# Reading a minibinder's interface with a gastropod phosphatase

A methionine, with its flexible, sulfur-containing side chain, marks the site on this gastropod protein-tyrosine-phosphatase. It sits in a helix with a second methionine, a valine and several charged residues, close to a loop.

Target sequence: MAYMSSQENPGSVLESSLDQSDSDQEDAENLDLSPFTIDWLDLDFVGCPKSLGICALPGCRFKSTWRSLLHDLQCLKQAGVEDVFCLCTRGEFHLYRCQDLLEKYSEHEITVHHYPVNDGQVPPMEDLMKIIEDLRVCLMMGKRTVVHCFGGLGRSCVVVACTMMAMDETLRPEDVFKKLRDLRGAGAIQTVKQYNFVNEFHELQNRFNTDRSADDRSASR

Starting minibinder, 66 residues: SLAEKIVEKYKEYQGEKAEAVKKELEKLGEITPESLARIFVRLGFKNQRELMKYVKKLIKEEEEKQ

Folding the sequences together gives this model.
Amino acid sequence: MAYMSSQENPGSVLESSLDQSDSDQEDAENLDLSPFTIDWLDLDFVGCPKSLGICALPGCRFKSTWRSLLHDLQCLKQAGVEDVFCLCTRGEFHLYRCQDLLEKYSEHEITVHHYPVNDGQVPPMEDLMKIIEDLRVCLMMGKRTVVHCFGGLGRSCVVVACTMMAMDETLRPEDVFKKLRDLRGAGAIQTVKQYNFVNEFHELQNRFNTDRSADDRSASR
Amino acid sequence: SLAEKIVEKYKEYQGEKAEAVKKELEKLGEITPESLARIFVRLGFKNQRELMKYVKKLIKEEEEKQ
């Protein structure tokens, strides 16, 4: 763990190696074509017989990570993935050299639910509750669904933790932290803000639902 | 009506929420797998493996009539 770098060398990667190539791929030599890993979270304990996938950013090219987007998308297709919840910002697509990601999802017949969240942050409650509803709809429809951000550790695990807690209001934050750490490792949930948000989620959800019930009554009039 | 048909089949699986489902279905302009799943999610239905299969089957049958 001595070299857990939190910052990258943005100037050394982005500007000289991909642009102005005559081919679709400038340099296929040295691309990492190892299997693209999806960790499937078993949801039986919250009464859902479908698993929910968590993964890192497909096709990421940054520092020592140099993956093939087409290869990673084929891995997603081979795993049967039908729906993706992508939490990366558009700036991250540029930074990680996967600007075509959303278009390539569509070309591979993968439905994309794009909800950008800044790295290290949490979604606003309105966005989060919509994400959770859409995730649960996908699961109810039997769709093989994955959630990802850059590393599949911070933003993705916040969303998945909150989804589990929305499915079972008696579920304690400790239980979801343990499930996610067992699945993704000790780095699951990256920042203090994210950790505190998950700990507060049941109260935040109850408050959000109360406010929406009051609004719905006013609108019905 | 299609909504009544869905509610009657649903009673076979879940019973006590059938009227809530019927009420929500009557608000829809178009019944699709997604709109049905969204109703079930909003009503707090647990994971209903058989209901998911049934909903998908009904939607497919309705699409074939169109």

All structures and binding changes here come from a computational model judging predicted interfaces, and none is measured.

The methionine is target M140, initially met by the binder's A37 in helix 3 and M52 in helix 4. Each mutant is made from and compared with the template, the best design so far.

## Mutant 1

Q: What happens to binding when the binder carries R38M + F40I + R42Q + F45A?

A: Predicted binding deteriorates sharply, and the template stays. In helix 3, binder R38 forms salt bridges with target E133 and D134, and binder R42 pairs with E133 too. Both phenylalanines graze target M140. The mutant has no reliable placement. Losing positive charge opposite an acidic patch is a plausible cause, but no change is isolated.

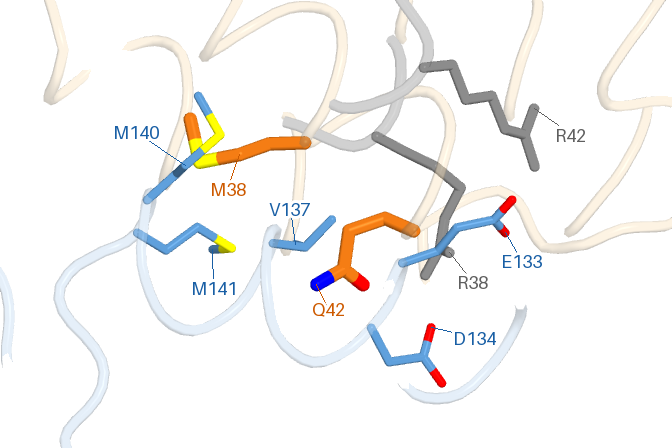
R38M + R42Q with target E133, D134, V137, M140 and M141, showing old side chains in gray, new ones in orange and target residues in blue. The close-ups each come from a single predicted structure, whose polar contacts are dashed; the text follows the consensus of the predictions, so the two can differ.

## Mutant 2

Q: What is the expected effect of K53E on binding?

A: It is expected to enhance binding, and K53E joins the template. This helix 4 position has no steady target contact as either lysine or glutamate. The binder shifts on the target, so the charge reversal may act indirectly.

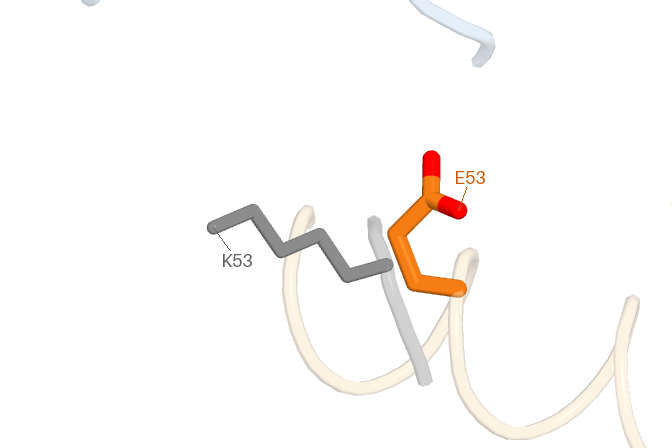
K53E, with no target residue close enough to draw.

## Mutant 3

Q: What does A37F + R42Y + R49D + M52D do to binding?

A: It greatly weakens modelled binding and is dropped. In the template, A37 and M52 rest against target M140, R42 pairs with target E133, and R49 brushes target K50. The mutant cannot be placed with confidence. Added bulk and charge around the nonpolar methionine could be responsible, as could the lost salt bridge.

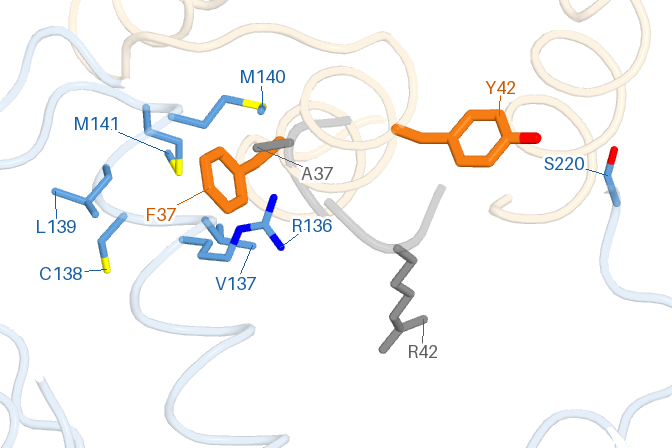
R42Y + A37F laid onto the template's pose, with target residues including R136, V137, M140 and M141.

## Mutant 4

Q: What happens to binding when the binder carries Y10V?

A: Predicted binding improves, and Y10V is carried forward. Neither residue at this helix 1 position touches the target steadily. Elsewhere, a backbone hydrogen bond from binder F45 to target R136 disappears. The contacts do not explain the gain.

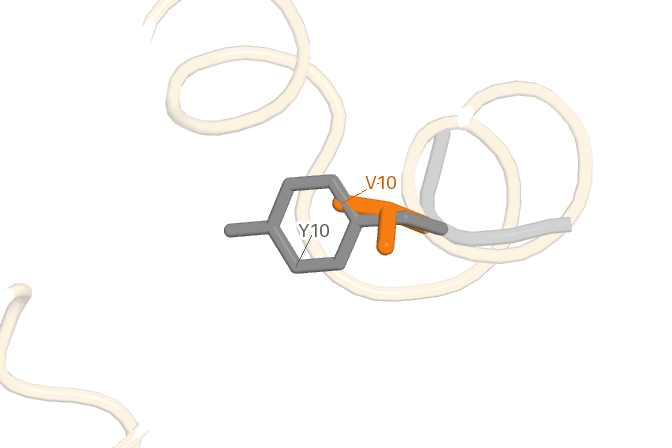
Y10V, with no target residue near enough to show.

## Mutant 5

Q: What is the expected effect of R38H?

A: It is expected to diminish binding, so R38 stays. Histidine still lies against target E133 and V137, but a hydrogen bond to E133 replaces the salt bridges to E133 and D134. Binder A37 also moves from target M140 to V137, while binder F40 meets the methionine. Shorter and mostly neutral, histidine probably suits the acidic pair less well, even though arginine sits near the like charge of target K130.

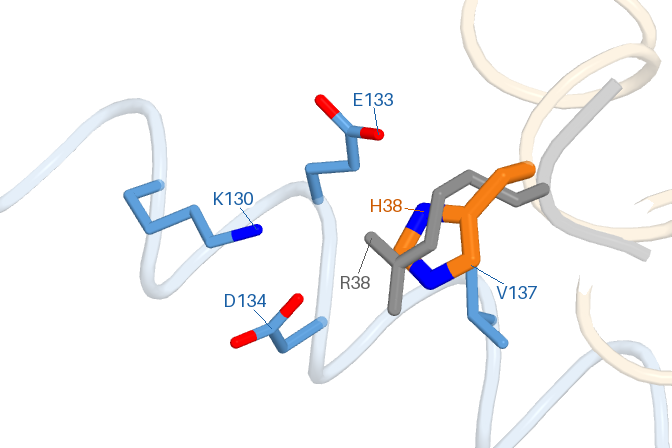
R38H with target K130, E133, D134 and V137.

## Mutant 6

Q: What does K9E + N47S + Q48E + K65E do to binding?

A: It weakens predicted binding and is set aside. In the binder's loop, position 47 still meets target C48 and P49, and position 48 still grazes target M140. Binder positions 9 and 65 make no steady contact. Binder F45 even regains its hydrogen bond, and K46 reaches target G47. These contacts leave the loss unexplained, though the added negative charge may matter.

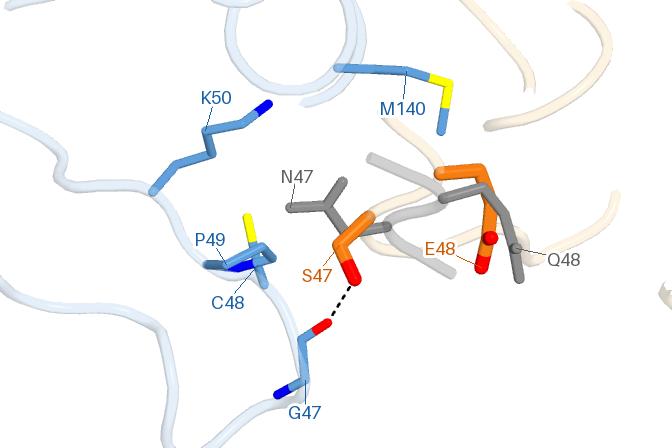
N47S + Q48E with target G47, C48, P49, K50 and M140.

## Mutant 7

Q: What happens to binding when the binder carries R38V?

A: Computed binding deteriorates, and the template stands. Valine keeps the contact with target V137 but loses those with E133 and D134. Together with the histidine result, this suggests that touching V137 is not enough and that arginine's reach and charge matter.

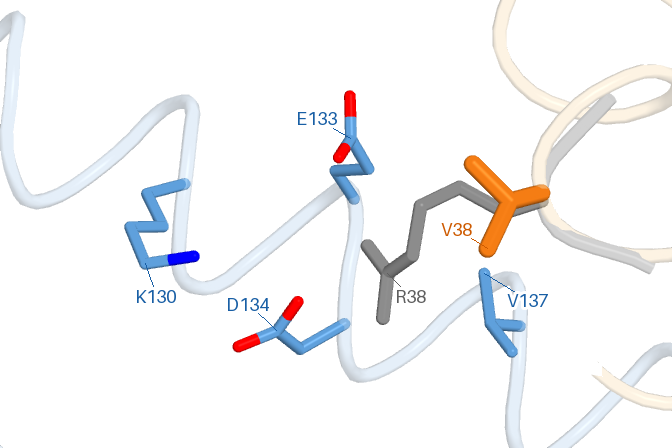
R38V with target K130, E133, D134 and V137.

## Mutant 8

Q: What is the expected effect of A37V + R38T + F45Y + N47Y?

A: It is expected to diminish binding greatly and is not kept. Binder V37 spreads across target V137, M140 and M141, and binder Y47 trades target C48 for K50 and M140 while keeping P49. Binder position 45 remains peripheral. Threonine at 38 only skims target E133 and V137, so the broader contacts elsewhere may fail to repay the missing salt bridges.

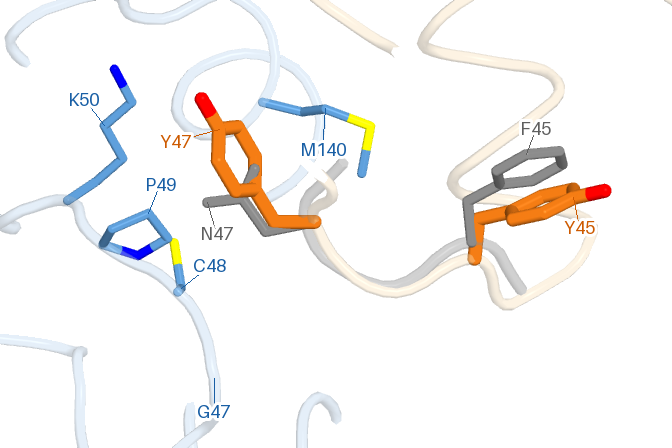
N47Y + F45Y with target G47, C48, P49, K50 and M140.

## Mutant 9

Q: What does A37K + R38V + V41E + N47I do to binding?

A: It severely weakens modelled binding, leaving the template in place. The template's V41 nestles against target R136, V137 and M140, with A37 alongside and N47 at the target's loop. No dependable pose emerges for the mutant. It puts charges on a largely nonpolar surface and removes the R38 salt bridges, and either could contribute.

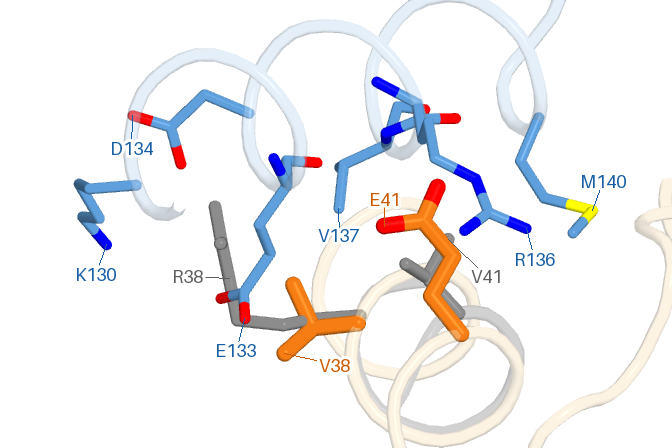
R38V + V41E laid onto the template's pose, with target K130, E133, D134, R136, V137 and M140.

## Mutant 10

Q: What happens to binding when the binder carries N47H?

A: Predicted binding stays about level, and N47 is retained. Asparagine touches target C48 and P49, whereas histidine keeps only C48. This loop position apparently accepts a different polar side chain, and the proline contact looks dispensable.

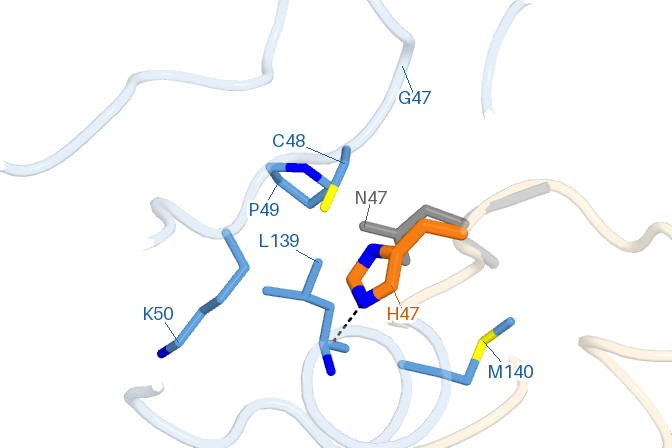
N47H with target G47, C48, P49, K50, L139 and M140.

## Mutant 11

Q: What is the expected effect of R42N?

A: It is expected to have little effect, so the template keeps R42. The salt bridge to target E133 becomes a hydrogen bond, and binder N47 gains contact with target V46. A neutral polar partner for E133 seems sufficient here, unlike at binder position 38.

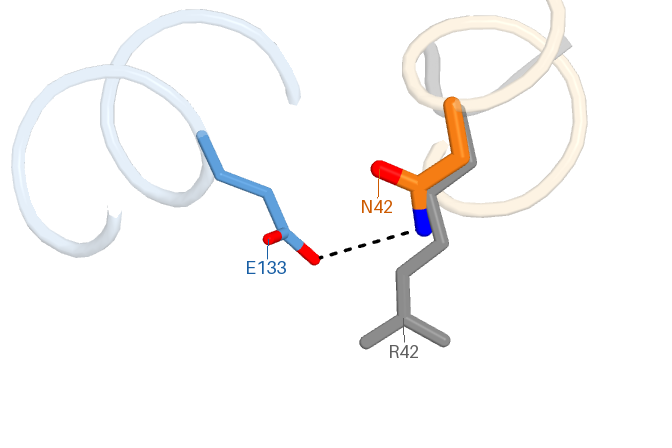
R42N with target E133.

## Mutant 12

Q: What does L36V + F45L + K46R + Q48N do to binding?

A: It strengthens predicted binding, and all four changes enter the template. Position 36 in helix 3 has no steady contact before or after. The three loop positions still graze target M140, while 45 and 46 lose faint contacts with target R136 and M167, respectively. The unchanged binder residues F40 and N47 now settle against target M140. A better fit around that methionine may explain the gain, but no single change can take the credit.

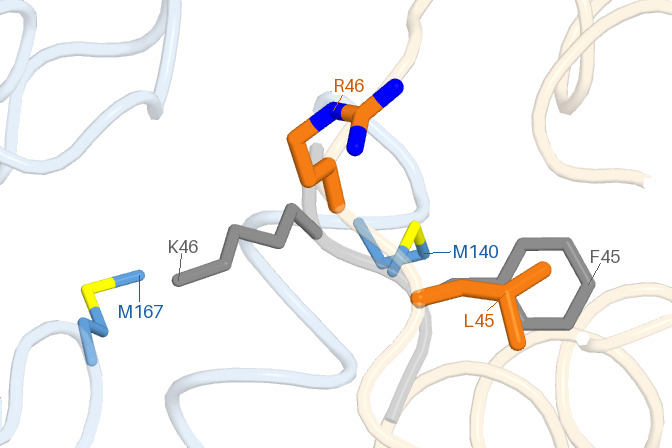
K46R + F45L with target M140 and M167.

## Mutant 13

Q: What happens to binding when the binder carries V41I?

A: Computed binding deteriorates sharply, so V41 stays. Isoleucine keeps contact with target R136 and M140 but loses V137. Binder A37 parts from target M141 and binder N47 from target M140, although binder R49 gains target P49. One extra carbon may be enough to wedge a close-fitting interface apart.

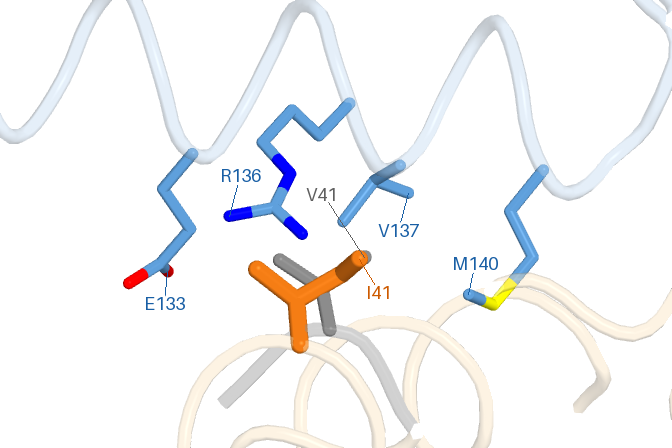
V41I with target E133, R136, V137 and M140.

## Mutant 14

Q: What is the expected effect of P33E + A37K + N47S + R49K?

A: It is expected to diminish binding greatly and is discarded. The template's A37 fits against target M140 and M141, and its N47 against target C48 and M140. Its P33 and R49 make only glancing contacts. The mutant's placement is uncertain. A long, charged lysine facing the methionines is a reasonable suspect, though A37K is not tested alone.

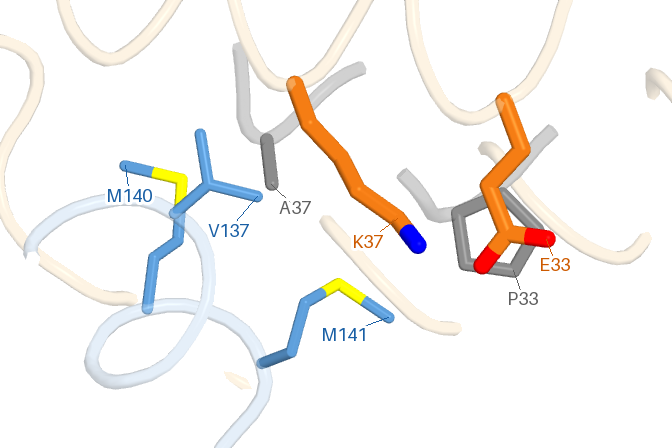
A37K + P33E with target V137, M140 and M141.

## Mutant 15

Q: What does E16D + R49K + K56M + K60E do to binding?

A: Nothing notable; predicted binding holds steady, and the template is unchanged. In helix 4, binder K56 lies against target M141 and hydrogen-bonds to its backbone. Methionine preserves only the packing, suggesting the bond is not essential. Binder position 49 brushes target K50 instead of P49, and binder R38 approaches the like charge of target K130. Positions 16 and 60 still make no steady contact.

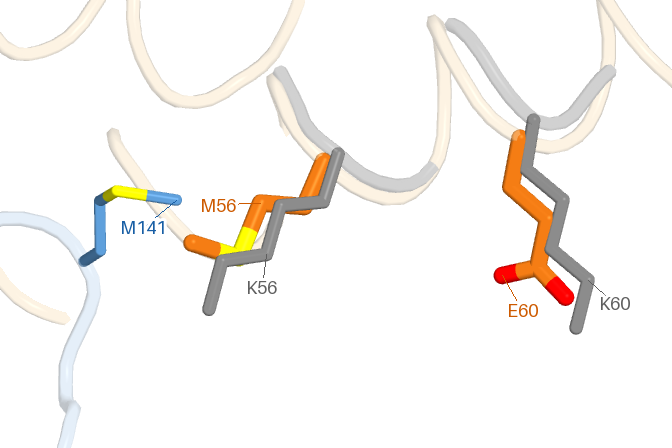
K56M + K60E with target M141.

## Mutant 16

Q: What happens to binding when the binder carries P33M + V41D + R42G + M52V?

A: Modelled binding deteriorates greatly, and the template stands. The binder adopts a different pose. Its D41 leaves valine's site to touch target M141 and form a salt bridge with target K143, while its M33 meets target E133. Binder positions 42 and 52 lose their steady contacts. The cost of burying aspartate may drive the rearrangement, and glycine could also loosen helix 3.

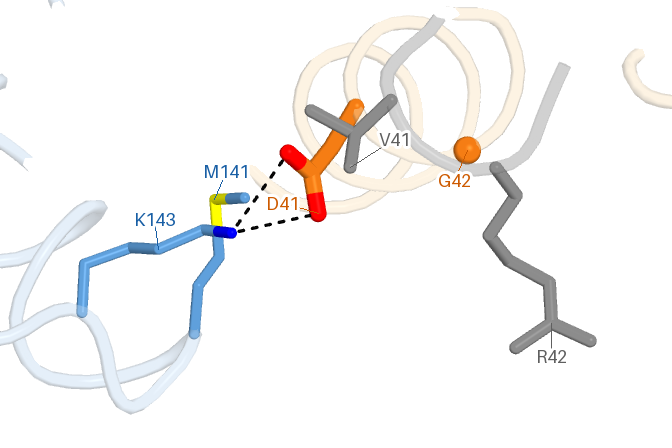
V41D + R42G, with the old binder laid onto the new pose beside target M141 and K143.

## What this target wants

The best design is mutant 12, carrying Y10V + L36V + F45L + K46R + Q48N + K53E. It is predicted to bind far better than the start, with a confidently modelled interface.

Final sequence: SLAEKIVEKVKEYQGEKAEAVKKELEKLGEITPESVARIFVRLGLRNNRELMEYVKKLIKEEEEKQ

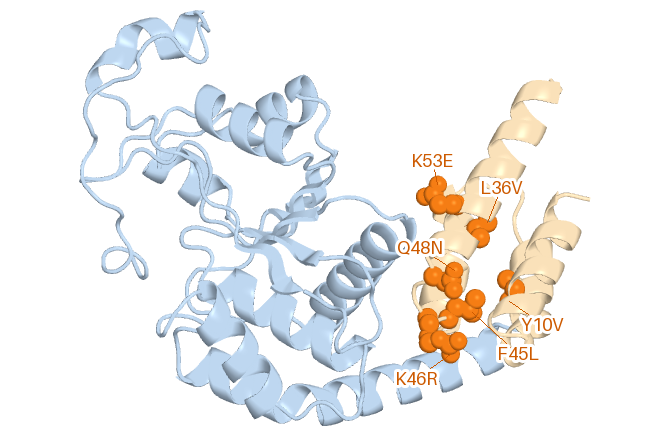
The final complex, with the target pale blue, the binder pale orange and side chains that differ from the start as orange spheres.

The predictions favor an interface carried by binder helix 3. Position 38 prefers arginine, which reaches both target E133 and D134. Position 41 prefers valine against target R136, V137 and M140, and even isoleucine fares far worse. Small, nonpolar alanine appears to suit position 37, although that evidence comes only from combined changes.

The favored design also surrounds target M140 with binder F40, N47 and M52, and meets target M141 with binder E34 and K56. There is some freedom: position 42 accepts asparagine, 47 accepts histidine, and 56 accepts methionine in the combination tried. The predicted gains all come from changes at the edge of the interface or outside it.

The predictions argue against removing the charge at 38 or enlarging 41 and, less directly, against placing charged side chains at 37, 41 or 52, where the binder faces the target's methionines.